# Minibinder variants against a TIGR03086 family protein

The target was a TIGR03086 family protein from Actinomycetes.

Target sequence: MTGVIDQIDRALDMTAAVVKGITDDGLAVPTPCPGWDVRTELNHLVGGMRIFAAELTRTDAGADHETDWLGGDPHAAFATAADLDRAAWHRPHVLGMTVHLGFGAVPGPMAALIHLTEVLVHGADLAIATSQEALLDEHACASLLTVMVGMDFDTFRRPGMFGPALSAPAGAPAHHQLLAFLGRTLPPH

Starting binder sequence: MSSYEKFEKLDDEVKMFLTFYYLAAIINGVDNYKEDFKEVLDKAYELYKEGKTNEEIIEKLKKLWQ

Predicted complex (target, then binder):
């Protein structure tokens, strides 16, 4: 099995390709994440990348997810965040760190799984919203789904957070299966 | 007492449960996830101080959102 840092690199590459294809007209399109349009979800993703990179380098991001990270140039904002994020996860011994999230400290491998999930799932949401599903890394989505099925995710399903797991049709692509497991209602292909 | 200090007092099993709760909140774009998480963490800490076992803490937290 590919290591989690390599999986984060693949998720960043996949999502960078998706972001490159987002047009100004596409920013207002709703995503599979309820109540969010492309701009909102992309801003959330960029914010998370900046916050994790800052924690891994023991610096201060200076802001939270709700800050306007995108500003006037969403493509440049994502590219900058991706460069910082990739560099941070490639620091020596990063998985041996204790990572301080706002509520407490978690082991490096757990922080990496959280971040991988964020990049991959939001990247898939953006691709669906912008008709770029062909760019998605199906093997990465399948691998993450396998990990998530092994967790007791039903415990975390509540109104306003996860919805109930939804079924994907037989033969559906891996990214559909992953997002349906996470309770996303998906448009017809 | 800060949220960080409360979290650090909890046993590893409860910490792991709360970490997965955080994961669930962040990937679904929950608008109030920080406030929501703080309430869950405060409850976990209250139960810890009452001497509840990890199993009891986790079961009571599950009931909060069911």
């Amino acid at each position: 099995m590919t290591g989690v840092i390599d999986q984060i690199d693949r998720a960043l590459d996949m999502t960078a390709a998706v972001v490159k294809g987002i047009t100004d007209d596409g920013l207002a399109v709703p995503t599979p994440c309820p109540g969010w349009d492309v701009r909102t979800e992309l801003n959330h993703l960029v914010g998370g990348m900046r916050i994790f990179a800052a924690e891994l380098t023991r610096t201060d991001a200076g802001a939270d997810h709700e800050t306007d990270w995108l500003g006037g140039d969403p493509h440049a904002a994502f590219a900058t965040a991706a460069d910082l994020d990739r560099a941070a996860w490639h620091r020596p011994h990063v998985l041996g760190m204790t990572v301080h999230l706002g509520f407490g400290a978690v082991p490096g491998p757990m922080a990496a799984l959280i971040h991988l999930t964020e990049v991959l799932v939001h990247g898939a949401d953006l691709a669906i919203a912008t008709s770029q599903e062909a760019l998605l890394d199906e093997h990465a989505c399948a691998s993450l789904l396998t990990v998530m099925v092994g967790m007791d995710f039903d415990t975390f399903r509540r109104p306003g957070m996860f919805g109930p797991a939804l079924s994907a049709p037989a033969g559906a692509p891996a990214h559909h299966q992953l997002l349906a497991f996470l309770g996303r209602t998906l448009p017809p292909h | 007492m800060s949220s960080y200090e409360k979290f650090e007092k909890l046993d590893d099993e409860v910490k792991m449960f709360l970490t997965f709760y955080y994961l669930a909140a962040i990937i679904n774009g929950v608008d109030n996830y920080k406030e929501d998480f703080k309430e869950v963490l405060d409850k976990a800490y209250e139960l810890y101080k009452e001497g509840k076992t990890n199993e009891e803490i986790i079961e009571k937290l599950k009931k909060l959102w069911q």

All structures and binding outcomes described here were computed rather than measured.

## Trial 1: F17W/D36E

F17W/D36E was likely neutral for predicted binding relative to the starting design, which remained the running best. On binder helix 2, W17 kept contact with target F156 but lost T155. On helix 3, E36 preserved the salt bridge to target R158. Both edits conserved side-chain character, which may explain the tolerance.

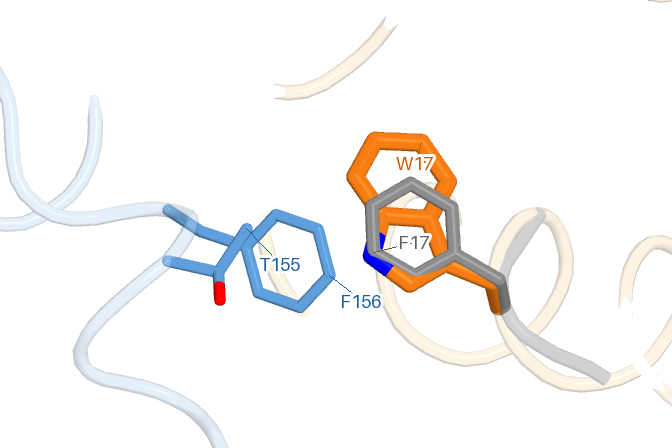
F17W beside target T155 and F156, with the old side chain gray, the new one orange and target residues blue. Throughout, dashed lines are the polar contacts of just the one model drawn; a bond that most other predictions lack is treated as absent in the text.

## Trial 2: N28V

Per the model, N28V probably impaired recognition of the target, and it was dropped. At the end of binder helix 2, N28 had hydrogen-bonded to target R184 and the M161 backbone. Valine's side chain cannot make such bonds, but the variant could not be placed reliably, so that explanation remained an inference.

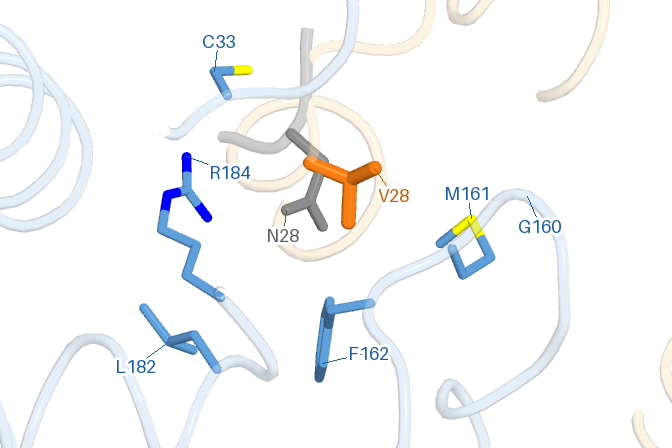
N28V near target M161, F162 and R184.

## Trial 3: L23M/F37I

The call for L23M/F37I was that predicted binding rose sharply, making this the running best. Midway along helix 2, M23 kept leucine's contacts with target I114 and T117 and added L113, M148, M151 and F153, suggesting that flexible methionine filled this hydrophobic pocket better. On helix 3, I37 still met target F103. Binder S3 and Y4 gained hydrogen bonds to the target backbone while E8 lost its own. Neither edit was tested alone.

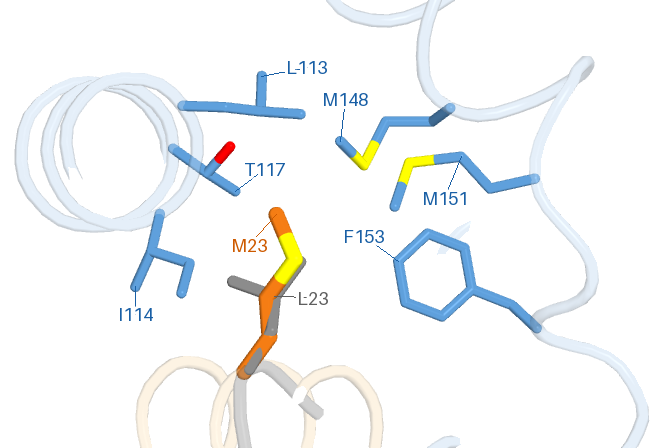
L23M among target L113, I114, T117, M148, M151 and F153.

## Trial 4: F7D

In the running best, F7D seemed strongly unfavorable to predicted binding and was rejected. On binder helix 1, F7 had rested against target F103 and G104. D7 gained a hydrogen bond to the target A105 backbone but lost F103. Trading aromatic packing for a charge beside this nonpolar loop probably cost more than the bond returned.

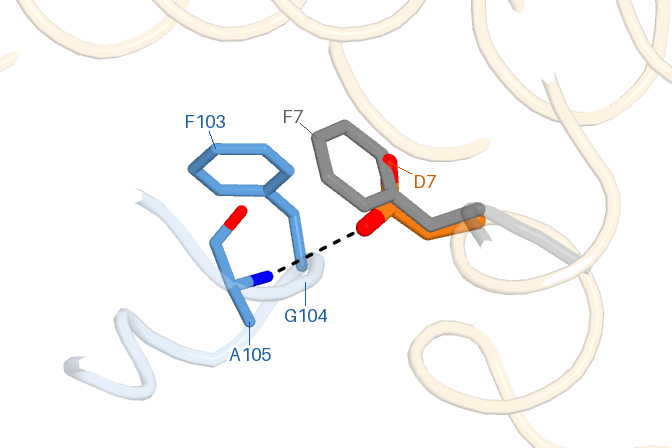
F7D beside target F103, G104 and A105.

## Trial 5: F7Y/A24W

For modelled binding, F7Y/A24W was harmful and was set aside. Binder Y7 kept its loop contacts and hydrogen-bonded to the target A105 backbone. On helix 2, W24 reached target F153, R157 and L182 but left F156, while binder S3 and Y4 lost their hydrogen bonds. Added bulk at either site may have shifted the binder.

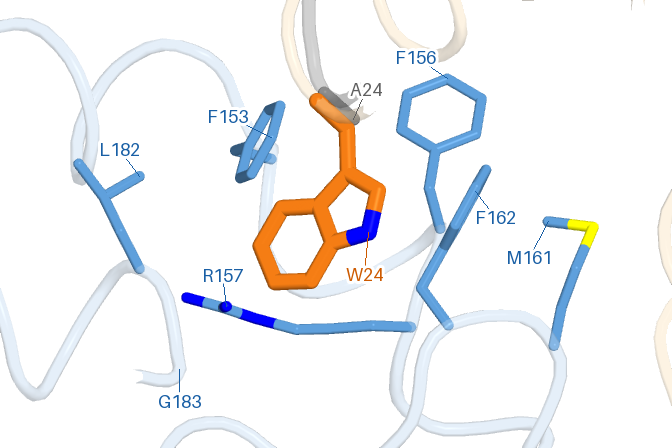
A24W among target F153, F156, R157, F162 and L182.

## Trial 6: A25I

Relative to the running best, A25I was likely detrimental to predicted binding and was not kept. On helix 2, alanine had only grazed target M161, whereas isoleucine pressed against it. Binder M23, I27 and N28 lost contact with target F153, F162 and M161, respectively, suggesting that the branched side chain displaced its neighbors.

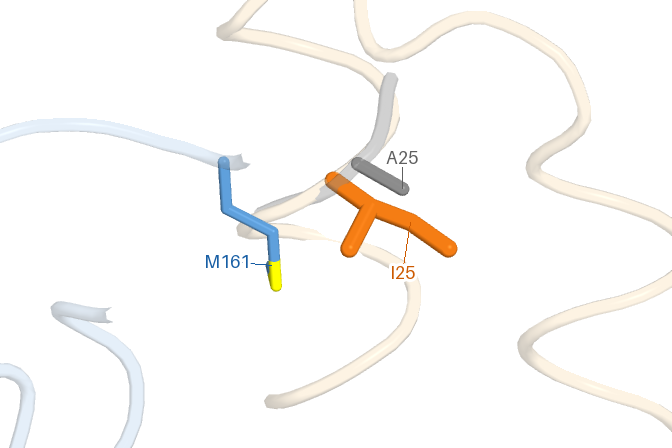
A25I beside target M161.

## Trial 7: F20K

According to the model, F20K probably enhanced recognition, and it joined the running best. On helix 2, K20 retained contact with target M151 and F156, added F153, and hydrogen-bonded to the M151 and D152 backbones. Lysine plausibly suited this spot because its hydrocarbon stem preserved packing while its amine reached backbone carbonyls.

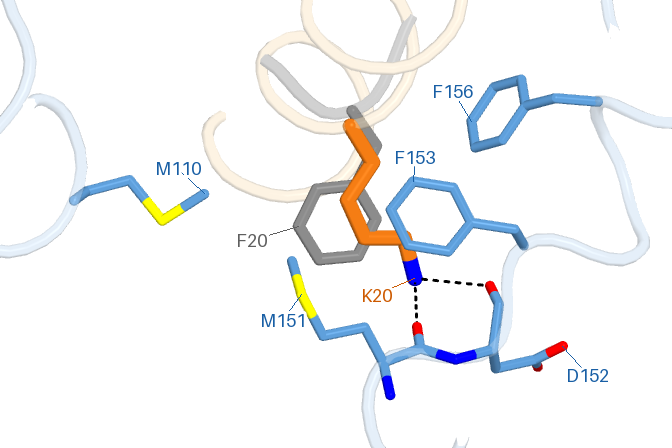
F20K near target M151, D152, F153 and F156.

## Trial 8: N28Q/V30T

The prediction for N28Q/V30T was that binding went down, so the pair was dropped. Binder Q28 hydrogen-bonded to the target M161 backbone but no longer to R184. In the following loop, T30 gave up valine's contact with target M161 and merely brushed W36 and G160. Either loss could have contributed.

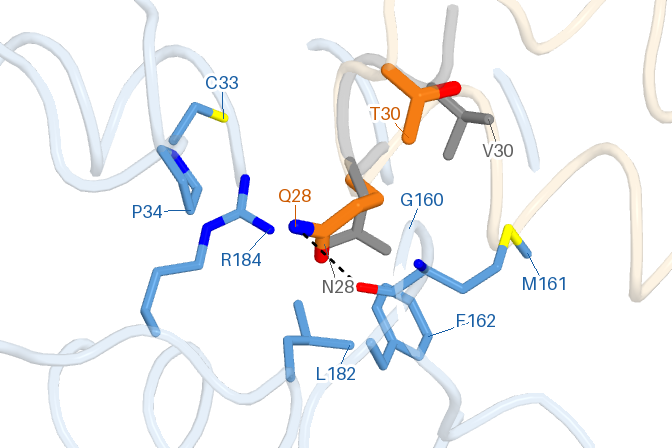
N28Q/V30T near target G160, M161, F162 and R184.

## Trial 9: A24M/N28A

A24M/N28A appeared unfavorable to computed binding when placed in the running best, and was discarded. Binder M24 lost target M161 and gained no new partner. Binder A28 still touched target M161 and F162 but could not hydrogen-bond to R184. Crowding at 24 and the missing bond were both plausible causes.

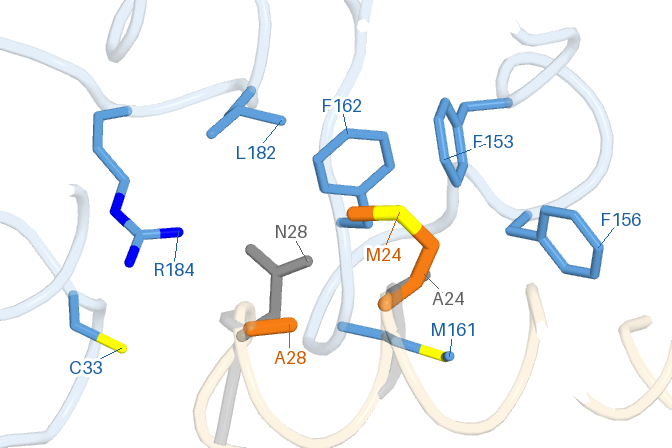
A24M/N28A among target F153, F156, M161, F162 and R184.

## Trial 10: I26L/W65I

For predicted binding, I26L/W65I was beneficial and became the running best. On helix 2, L26 kept its contacts with target H44 and E118, and its backbone gained a hydrogen bond to H122. The backbone of binder I27 also bonded to target E118. On helix 4, I65 lost target T155, kept F156 and bonded to R158 through its backbone. The pair may have seated the main chain better, though neither edit was isolated.

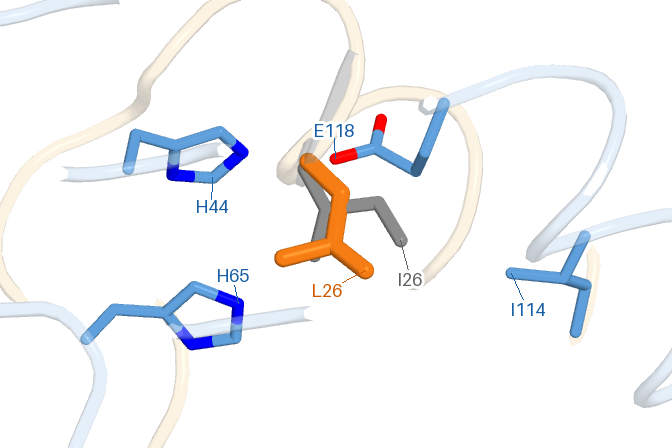
I26L among target H44, H65, I114 and E118.

## Trial 11: I27A

I27A was likely neutral for modelled binding relative to the running best, which kept isoleucine. Near the end of helix 2, alanine lost contact with target T117 and F162 but preserved its backbone hydrogen bonds to E118 and R184. The main chain apparently mattered more here than side-chain packing.

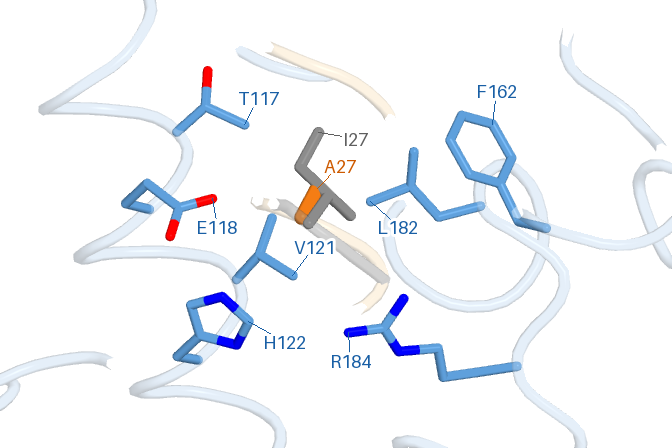
I27A near target T117, E118, F162 and R184.

## Trial 12: Y4R/N28S

Per the model, Y4R/N28S probably impaired recognition and was not retained. On helix 1, Y4 had lain along the target from H100 to A105 and hydrogen-bonded to the G102 backbone, whereas R4 reached only H100. Binder S28 exchanged the bond to target R184 for one to the F162 backbone. The two effects could not be separated.

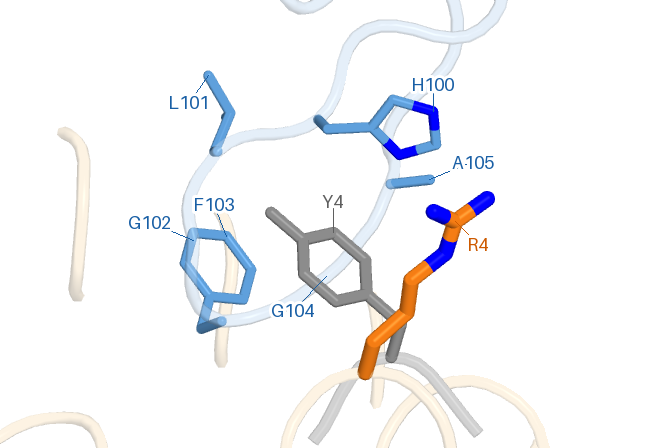
Y4R along target H100 through A105.

## Trial 13: I27Q/I37W

The call for I27Q/I37W was a steep fall in predicted binding, and the pair was rejected. Binder Q27 added hydrogen bonds to target T117 and E118, and binder W37 still met target F103. Elsewhere, binder S3 lost its hydrogen bond and M23 lost target M151. Burying a polar amide or crowding F103 may have been costly, but the contacts did not clearly explain so large a drop.

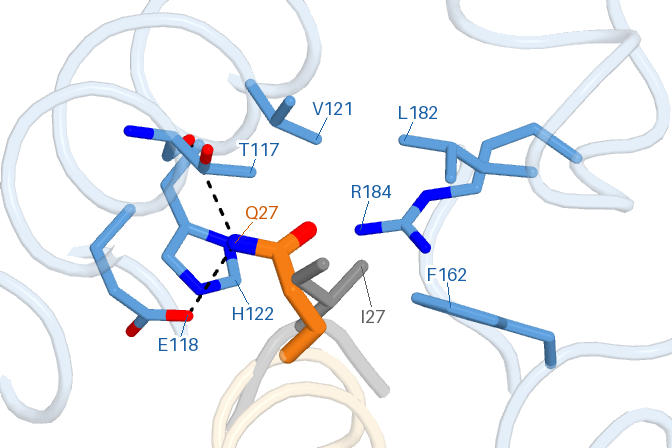
I27Q among target T117, E118, V121 and F162.

## Trial 14: K38I/K62R

K38I/K62R seemed inconsequential for predicted binding, and the running best stood. On binder helix 3, position 38 stayed at the fringe of the target loop around G102. On helix 4, R62 added a hydrogen bond to target T155 without evident benefit, perhaps because water competes for peripheral bonds.

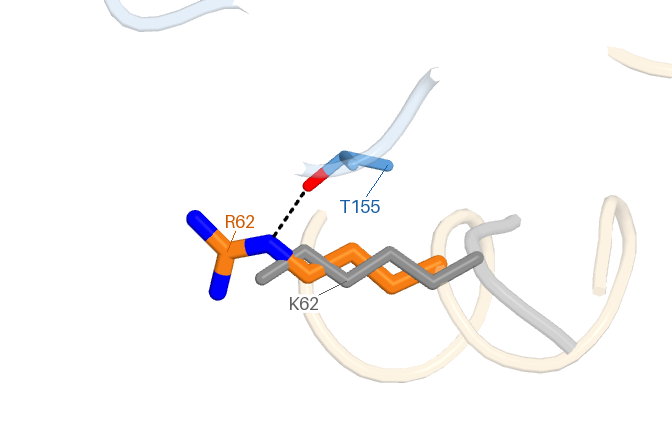
K62R beside target T155.

## Trial 15: N28A/I37K

For computed binding, N28A/I37K was very harmful and was dropped. Binder A28 again lacked the hydrogen bond to target R184. Binder K37 still touched target F103 but brought a charge near its ring, while binder S3 and Y4 lost their bonds to that loop. Disturbing both regions together may explain the size of the loss.

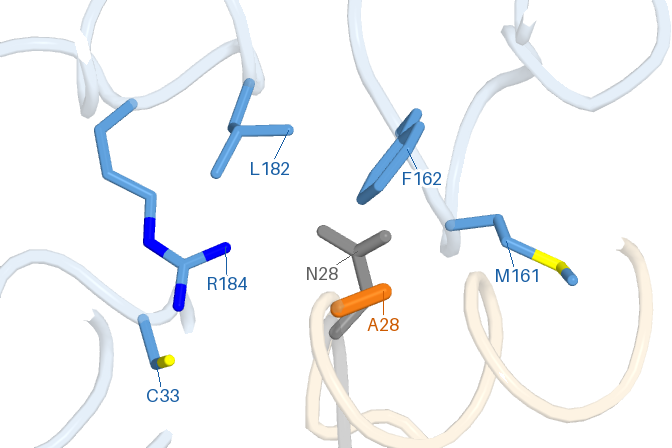
N28A near target M161, F162 and R184.

## Trial 16: A24V/L41R

Compared with the running best, A24V/L41R was likely detrimental to predicted binding and was set aside. Binder V24 kept alanine's contacts and added target F153. On helix 3, R41 replaced leucine's packing against target F103 with a hydrogen bond to its backbone. Binder S3 and Y4 also lost contact with F103, suggesting a disrupted cluster around that ring, although valine could have contributed.

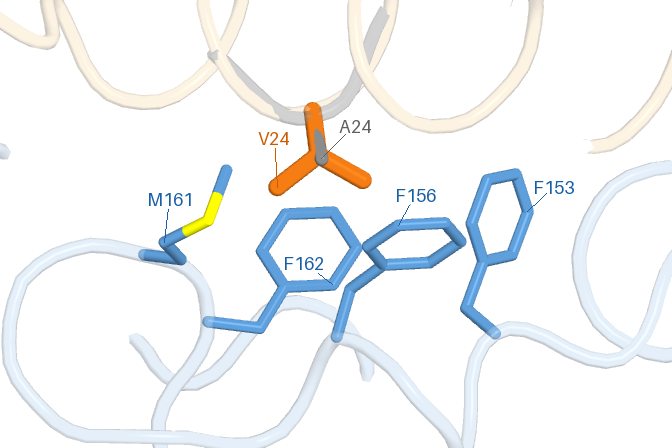
A24V among target F153, F156, M161 and F162.

## Trial 17: F7Q/G29V

In the model, F7Q/G29V probably impaired recognition severely, and it was rejected. Binder Q7 stayed against target F103 and G104 and hydrogen-bonded to the A105 backbone, but binder S3 and Y4 lost F103. In the binder loop, V29 pressed against target C33 and W36, which glycine had only skimmed. The result echoed F7D, though replacing a flexible glycine may also have strained the loop.

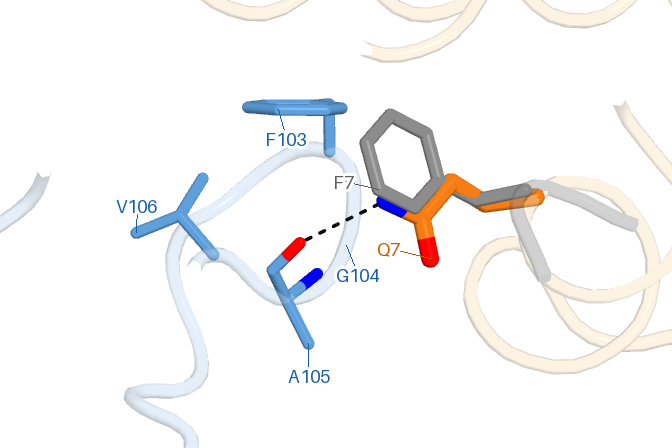
F7Q beside target F103, G104, A105 and V106.

## The design with F20K/L23M/I26L/F37I/W65I

The overall best design came from trial 10 and was predicted to bind far better than the start.

Final binder sequence: MSSYEKFEKLDDEVKMFLTKYYMAALINGVDNYKEDIKEVLDKAYELYKEGKTNEEIIEKLKKLIQ

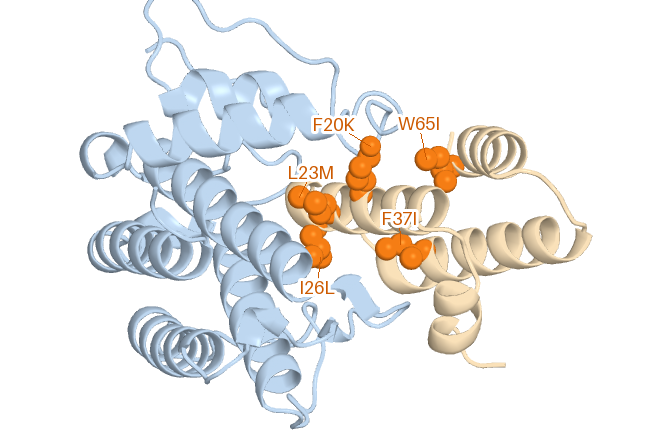
The final complex, with the target pale blue, the binder pale orange and side chains that differ from the start as orange spheres.

## What the predictions favored

Binder helix 2 carried much of the interface. The predictions favored lysine at 20, reaching the target backbone at M151 and D152, and asparagine at 28, bonding to target R184. Every variant replacing N28 fared worse, though most carried a second edit. Methionine at 23 and leucine at 26 were favored alongside isoleucine at 37 and 65, respectively. Position 27 tolerated alanine, and 17 tolerated tryptophan. Alanine was preferred at 25 and, on paired evidence only, at 24.

Around target F103, the predictions favored aromatic binder residues at 4 and 7 and aliphatic ones at 37 and 41. They argued against charged or polar replacements in this cluster and against tryptophan at 37, although only F7D was tested alone. A new hydrogen bond from binder position 7 or 41 to this loop never came with better predicted binding.